User: The target is the YlxP-like protein from the Terrabacteria group: MVVGIAEIRLLLPGPRSLKEKRRILRSLVDRIRVRYHVAVAEVGDQNLWNRATVGVACVSNEAAHAHQILGHVLHFVESNGEVEVDRVEVRLA

The starting nanobody, numbered sequentially along its chain, is: QVQLVETGGGLVQAGGSLRLSCAASGNINSNFIIGWFRQAPGKQRELVAAISSKGTLMYADSVKGRFTISRDNTKGSVYLQMNSLKPEDTAVYYCAALNEDILGRDGIYWGRGTQVTVSS

Backbone model:
Amino acid sequence: MVVGIAEIRLLLPGPRSLKEKRRILRSLVDRIRVRYHVAVAEVGDQNLWNRATVGVACVSNEAAHAHQILGHVLHFVESNGEVEVDRVEVRLA
Amino acid sequence: QVQLVETGGGLVQAGGSLRLSCAASGNINSNFIIGWFRQAPGKQRELVAAISSKGTLMYADSVKGRFTISRDNTKGSVYLQMNSLKPEDTAVYYCAALNEDILGRDGIYWGRGTQVTVSS
């Protein structure tokens, strides 16, 4: 059993309040969960308007498949017009 | 179909450097995450580094700060600069292209691999 883990650090240039940021992140996080069936949540920078850190975890029996899922999640996030991906760190557990 | 060819593997002493190259051909376009996986004996194939179609870099924790991935957009080639090599980096290194829209085996293309051996 392999657990794929990604931390995706985001920049959000648009929001003017934490409420606006949280609406964007809730929508993004919910769509990731539904589309990819992964564990996903905002895990850092919760009190900043212009930044967020999203954690993603998936289970597989193959490391390559776990990384493929994380890559698809990254592509989905990169296609969101309200966030910019700053950096991504990946690991297996 | 996508075809991937790795070059640059070899034997190197610990602390040394190697540069791997991956030449991609076929129907490769801007839809792929391209990168490097490695497999040591008795272990599963694991990600080393990758670059998305939009240029986002991904690194395994074990190589962060030592390895650098880059891409030549004009040739569709991807490079892995490996510095400060350790015996633990000994593995077969595979270039891979991961389709950003297709999951499963049909969404991954693999090269044949190149051996990297780091002696102490």
């Amino acid at each position: 059993m392999v657990v794929g883990i990604a931390e995706i650090r985001l920049l959000l240039p648009g929001p003017r309040s934490l409420k606006e940021k949280r609406r964007i992140l809730r929508s993004l996080v919910d769509r990731i969960r539904v589309r990819y069936h992964v564990a996903v949540a905002e895990v850092g920078d919760q009190n900043l308007w212009n930044r967020a850190t999203v954690g993603v975890a998936c289970v597989s029996n193959e490391a390559a498949h776990a990384h493929q899922i994380l890559g698809h999640v990254l592509h989905f996030v990169e296609s969101n017009g309200e966030v910019e991906v700053d950096r991504v760190e990946v690991r297996l557990a | 179909q996508v075809q991937l060819v790795e070059t640059g593997g070899g034997l190197v002493q610990a602390g040394g450097s190697l540069r791997l190259s991956c030449a991609a051909s076929g129907n490769i376009n801007s839809n792929f995450i391209i990168g490097w996986f490695r497999q040591a004996p008795g272990k599963q194939r694991e990600l080393v580094a990758a670059i998305s179609s939009k240029g986002t870099l991904m690194y395994a924790d074990s190589v962060k700060g030592r390895f650098t991935i880059s891409r030549d957009n004009t040739k569709g080639s991807v490079y892995l600069q490996m510095n400060s090599l350790k015996p633990e980096d000994t593995a077969v290194y595979y270039c891979a292209a991961l389709n950003e829209d297709i999951l499963g085996r049909d969404g991954i293309y693999w090269g044949r691999g190149t051996q990297v051996t780091v002696s102490s």

Model: All structures and outcomes here come from computation, not from experiment.

User: Does S52K disrupt the binder's association with the target?

Model: Yes, association is predicted to weaken. Ser52, in the binder's CDR2, hydrogen-bonds to the target's Glu78, whereas the lysine mutant has no reliable pose. Lysine complements glutamate in charge but may be too long for this spot.

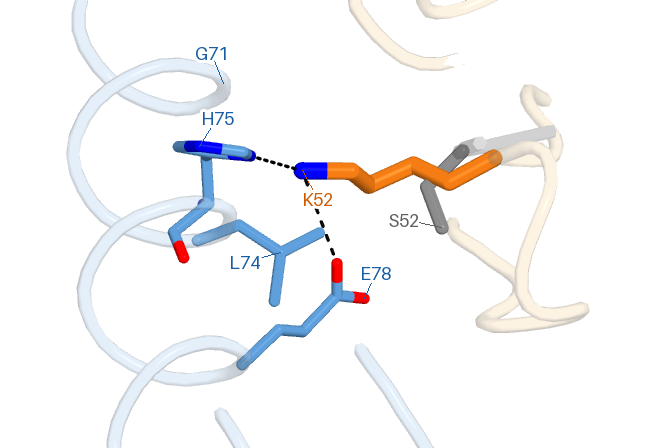
S52K near the target's Leu74, His75 and Glu78, with the old side chain gray, the new one orange and target residues blue. Dashes in these pictures mark polar contacts in a single prediction; the discussion ignores those that don't recur across predictions.

User: True or false: L98I strengthens binding to the target.

Model: True, predicted binding improves, and this mutant becomes the parent sequence. Both side chains at this CDR3 position rest against the target's Gln68. Binder Leu47 gains a backbone hydrogen bond to target His67, while binder Ile102 loses one to Gln68. Isoleucine's earlier branching may seat the loop better, though the contacts don't settle this.

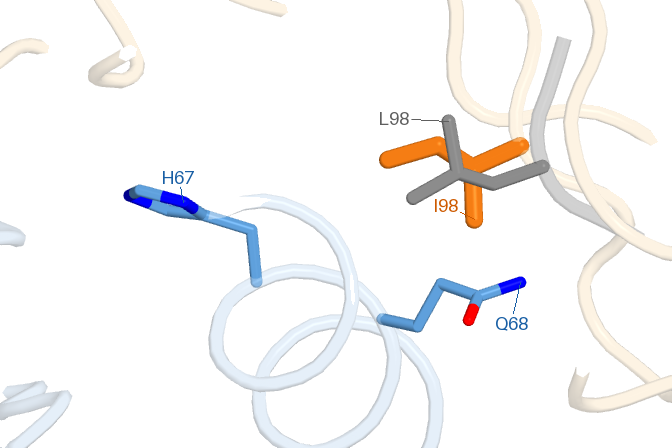
L98I beside the target's His67 and Gln68.

User: Is T56N an upgrade over the parent sequence?

Model: No, it's a large predicted downgrade, with no dependable pose. Thr56 in CDR2 packs against the target's Leu74 and Val85 while hydrogen-bonding to its Glu78. Asparagine can form hydrogen bonds too, but probably misses the nonpolar fit of threonine's methyl group.

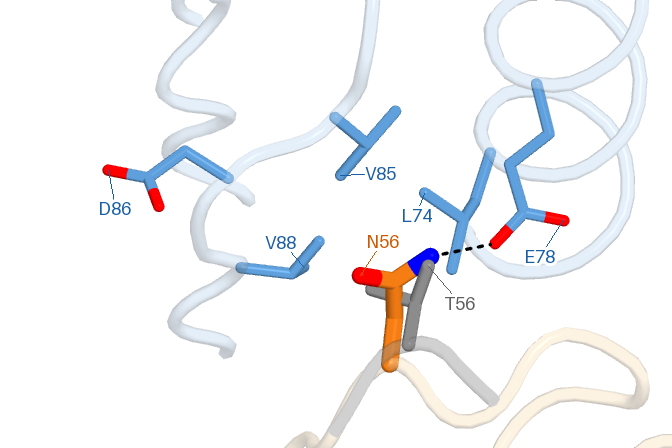
T56N with the target's Leu74, Glu78 and Val85.

User: Would the I108V mutant bind better or worse than the parent sequence?

Model: Much worse, by prediction. Ile108 in CDR3 leans on the target's Gln68, and with valine the complex cannot be placed confidently. Only one carbon is lost, which suggests that full reach matters here.

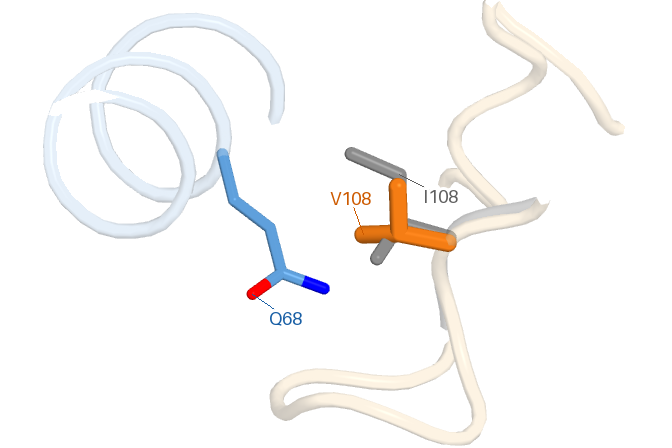
I108V next to the target's Gln68.

User: Does G104Y disrupt association?

Model: Yes, it is predicted to disrupt it severely, leaving the binding mode uncertain. Gly104 in CDR3 hydrogen-bonds through its backbone to the target's Gln68. A bulky ring may crowd that approach or restrict the loop's shape.

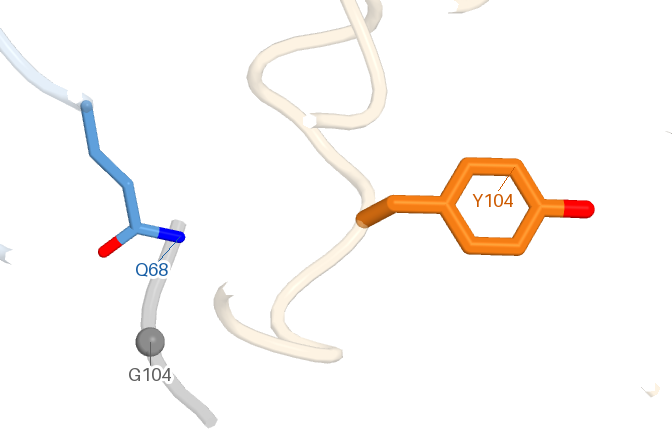
G104Y laid onto the parent sequence's pose, near the target's Gln68.

User: True or false: L57A strengthens binding.

Model: False; modelled binding gets much weaker, and no convincing pose emerges. Leu57 in CDR2 only grazes the target's Val88, so direct contact explains little. It may instead support the segment carrying binder Thr56 and Met58.

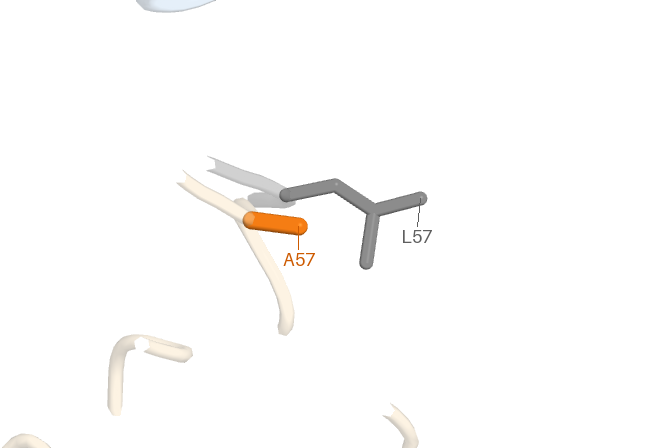
L57A, with no target residue close enough to draw.

User: Is G104D an upgrade?

Model: No, it's a predicted downgrade. Aspartate keeps the backbone bond to the target's Gln68, but binder Leu103 stops packing there. Binder Glu100 gains a backbone bond to target His72, and binder Arg105 gains a hydrogen bond to target Asn61 and a salt bridge to Glu62. These additions apparently don't compensate.

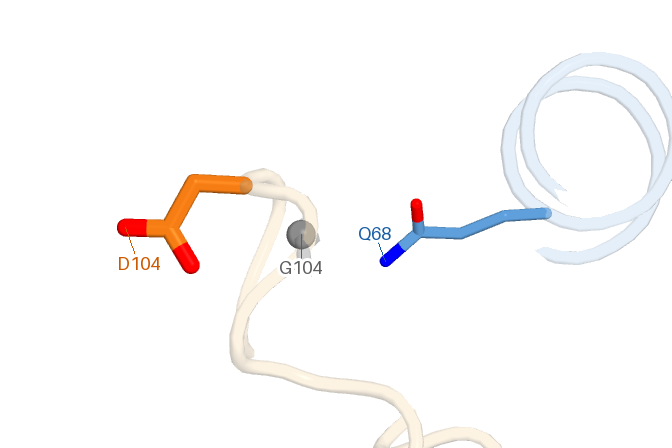
G104D beside the target's Gln68.

User: Would L57W bind better or worse than the parent sequence?

Model: Far worse in the prediction, with no trustworthy pose. Leucine's faint contact with the target's Val88 doesn't account for this. Since both shrinking and enlarging it hurt, its size may suit the binder's own CDR2 structure.

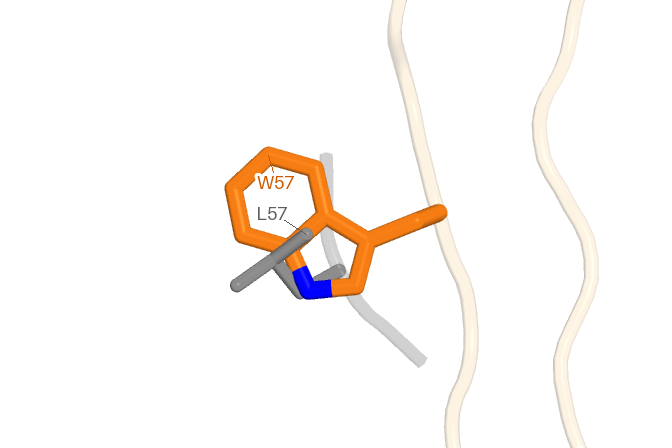
L57W, with no target residue near enough to show.

User: Does G104N disrupt association?

Model: Yes, computed association weakens. As with aspartate, the backbone bond to the target's Gln68 survives while binder Leu103 loses its packing on that residue. Asparagine is neutral, so charge alone is unlikely to explain aspartate's result.

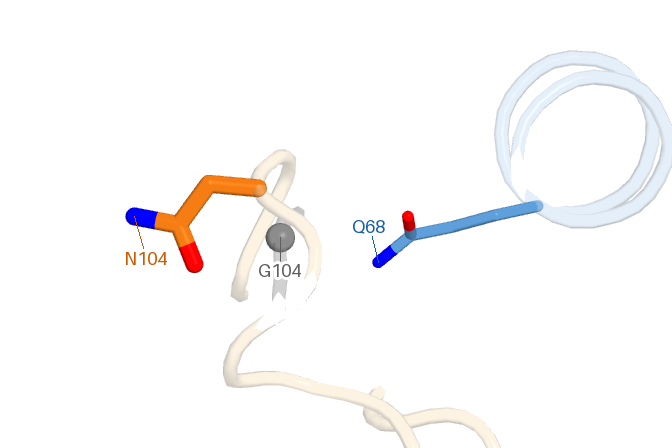
G104N near the target's Gln68.

User: True or false: M58Y strengthens binding.

Model: False; predicted binding falls sharply, and the pose becomes unreliable. Met58 in CDR2 lies against the target's Leu74 and Val88. A flexible chain can mold to this hydrophobic patch, as a rigid ring with a polar tip probably cannot.

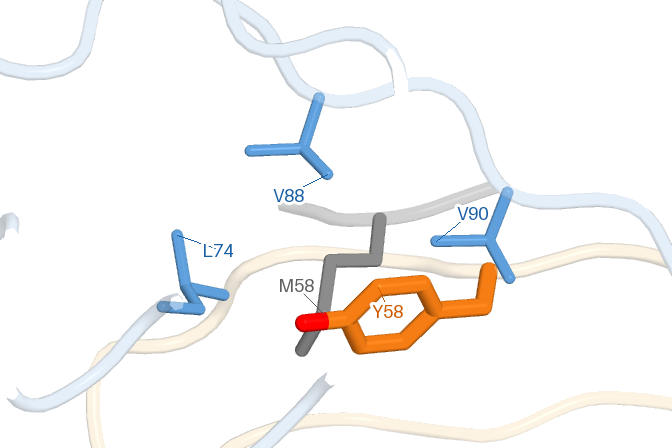
M58Y with the target's Leu74, Val88 and Val90.

User: Is G104E an upgrade?

Model: No, it's predicted to be a sideways move, so glycine stays. The backbone bond to the target's Gln68 persists, and binder Leu103 again loses its packing there. Binder Glu100, Ile102 and Arg105 gain hydrogen bonds to target His72, Gln68 and Asn61, respectively. The Ile102 bond, not gained with aspartate or asparagine, may help offset the loss.

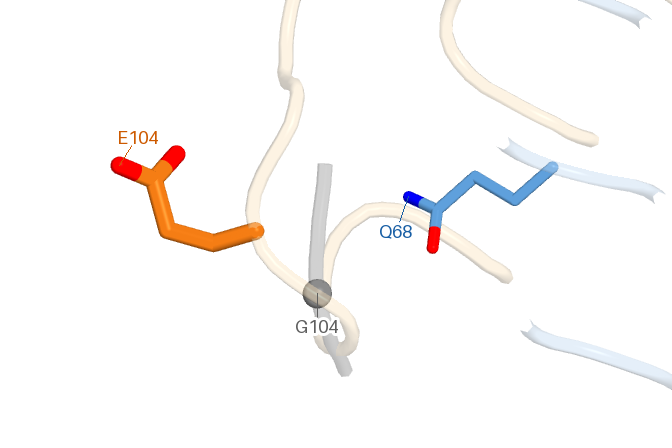
G104E next to the target's Gln68.

User: Would E100N bind better or worse than the parent sequence?

Model: Much better, by prediction, and it is carried forward. Glu100 in CDR3 hydrogen-bonds to the target's His75 but sits near the like-charged Glu78. Asparagine bonds to target His72 and packs on both histidines, while binder Asn31 picks up a bond to His75. Relief of repulsion plausibly contributes, outweighing contacts lost by binder Gln44 and Leu47.

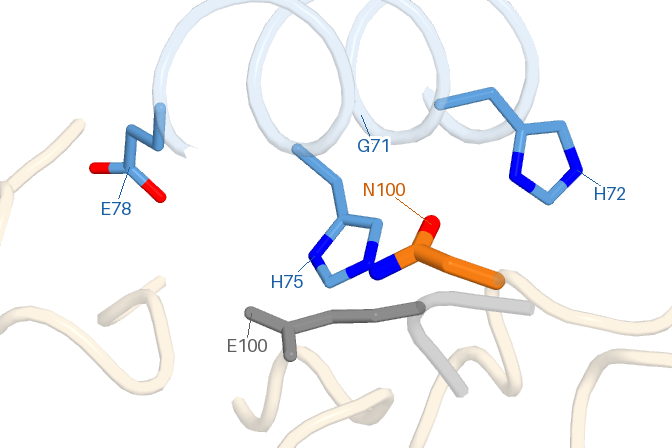
E100N among the target's His72, His75 and Glu78.

User: Does Y59R disrupt association?

Model: No, predicted association is promoted, making this the new parent sequence. Tyr59 in CDR2 just brushes the target's Val90, whereas Arg59 forms backbone-to-backbone hydrogen bonds with Val88 and Val90 on a target strand. Binder Arg45 and Leu47 also gain backbone bonds, to target Ala64 and His67. The benefit seems to come from better main-chain alignment rather than a new charge pair.

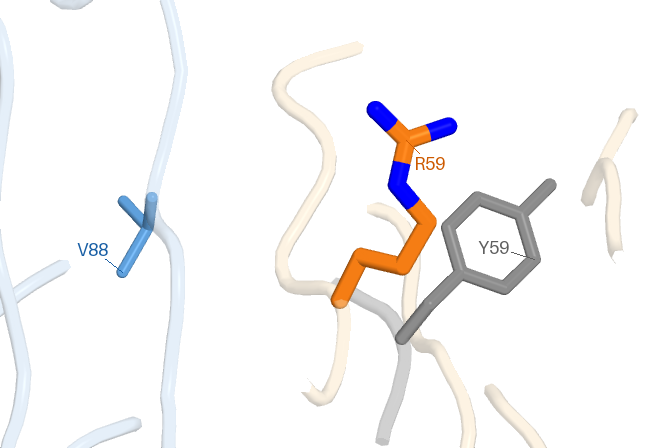
Y59R beside the target's Val88.

User: True or false: I108N strengthens binding.

Model: False; computed binding gets much weaker. Asparagine still packs on the target's Gln68 and even adds a hydrogen bond, but binder Asn31 loses target His75 and binder Glu46 loses target Leu92. Together with valine's result, this suggests a need for isoleucine's full nonpolar bulk.

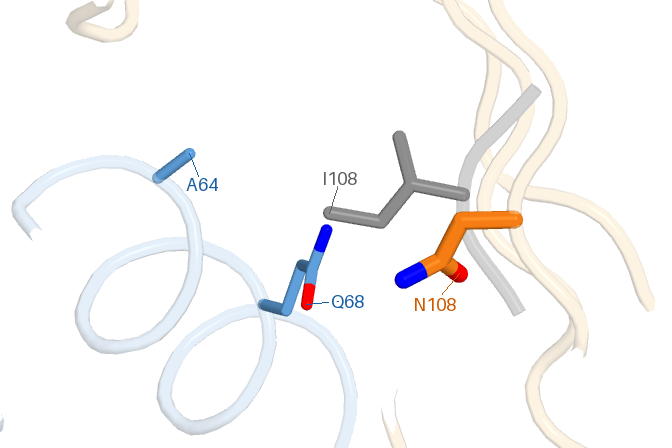
I108N near the target's Ala64 and Gln68.

User: Is S52E an upgrade?

Model: No, it's a steep predicted downgrade, without a credible pose. Serine's hydrogen bond to the target's Glu78 gives way to a likely repulsion. Because lysine also hurts, the position probably needs a small side chain as well.

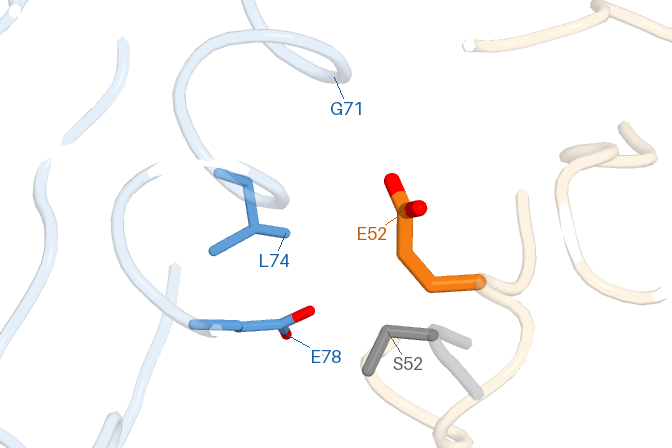
S52E with the target's Gly71, Leu74 and Glu78.

User: Would T56M bind better or worse than the parent sequence?

Model: Far worse, as modelled, with no well-defined pose. Methionine could suit the target's Leu74 and Val85, but it is longer and has no hydroxyl for Glu78. Neither it nor asparagine appears able to fill threonine's double role.

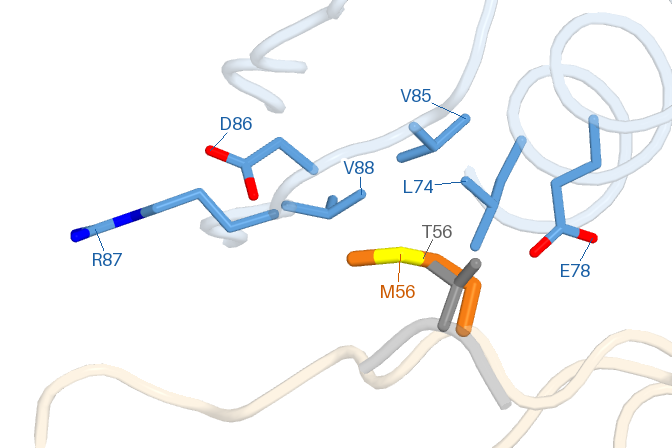
T56M near the target's Leu74, Glu78 and Val85.

User: Does N100P disrupt association?

Model: Yes, association is predicted to weaken. Proline packs on the target's His75 and bonds to His72 through its backbone, but no longer packs on His72. Binder Asn31 loses its bond to His75, and binder Arg105 loses those to target Asn61 and His65. Proline is also uncharged, so asparagine's amide or greater flexibility probably matters too.

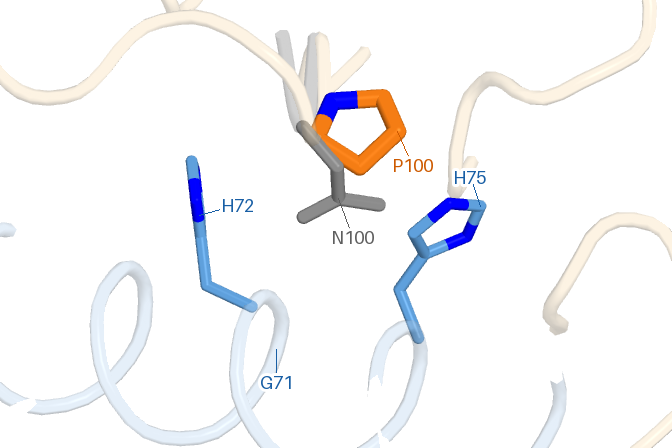
N100P beside the target's His72 and His75.

User: True or false: M58W strengthens binding.

Model: False; predicted binding drops steeply. In this parent sequence, Met58 touches the target's Leu70, Gly71, Leu74 and Val88. Tryptophan keeps the last two and reaches Val90, but gives up the first two. Binder Gln44 and Arg45 also lose hydrogen bonds to the target's backbone, suggesting that the ring pushes the binder out of position.

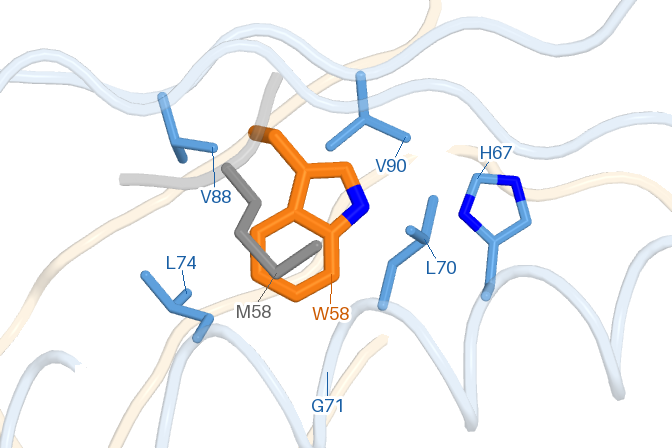
M58W among the target's Leu70, Gly71, Leu74, Val88 and Val90.

User: Which design is best overall?

Model: Y59R/L98I/E100N, predicted to bind far better than the start and with a confidently modelled interface: QVQLVETGGGLVQAGGSLRLSCAASGNINSNFIIGWFRQAPGKQRELVAAISSKGTLMRADSVKGRFTISRDNTKGSVYLQMNSLKPEDTAVYYCAAINNDILGRDGIYWGRGTQVTVSS

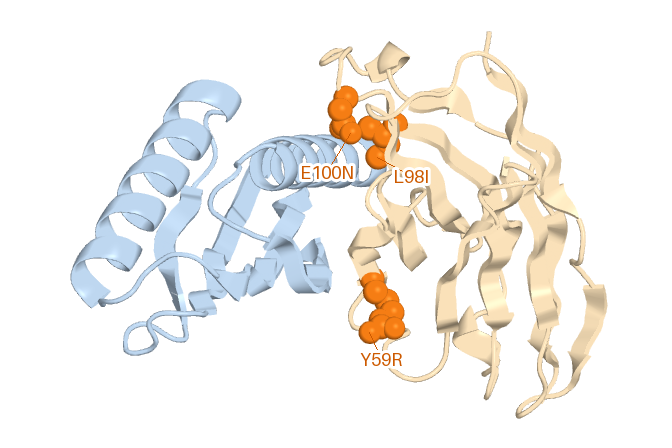
The final complex, with the target pale blue, the binder pale orange and the side chains that differ from the start as orange spheres.

User: What does this target want from a binder?

Model: The predictions favor a close fit along its helical face and the adjoining strand. In CDR2, they favor small hydroxyl side chains, Ser52 and Thr56, for the target's Glu78, and flexible Met58 for the hydrophobic patch around Leu74 and Val88. Leu57 is best kept, and Arg59 allows backbone pairing with target Val88 and Val90.

In CDR3, they favor Ile98 and Ile108 against the target's Gln68, neutral Asn100 at its His72 and His75, and glycine at 104, where glutamate is tolerated. The binder's framework adds packing from Phe37 and Trp110 on target Ala64, and a salt bridge from Lys64 to target Glu89, though these positions are untested.

They disfavor acidic side chains facing the target's Glu78, longer ones at binder positions 52 and 56, aromatic rings at 57, 58 or 104, proline at 100, and a smaller or polar residue at 108. An extra hydrogen bond does not guarantee better predicted binding, especially when contacts elsewhere are lost.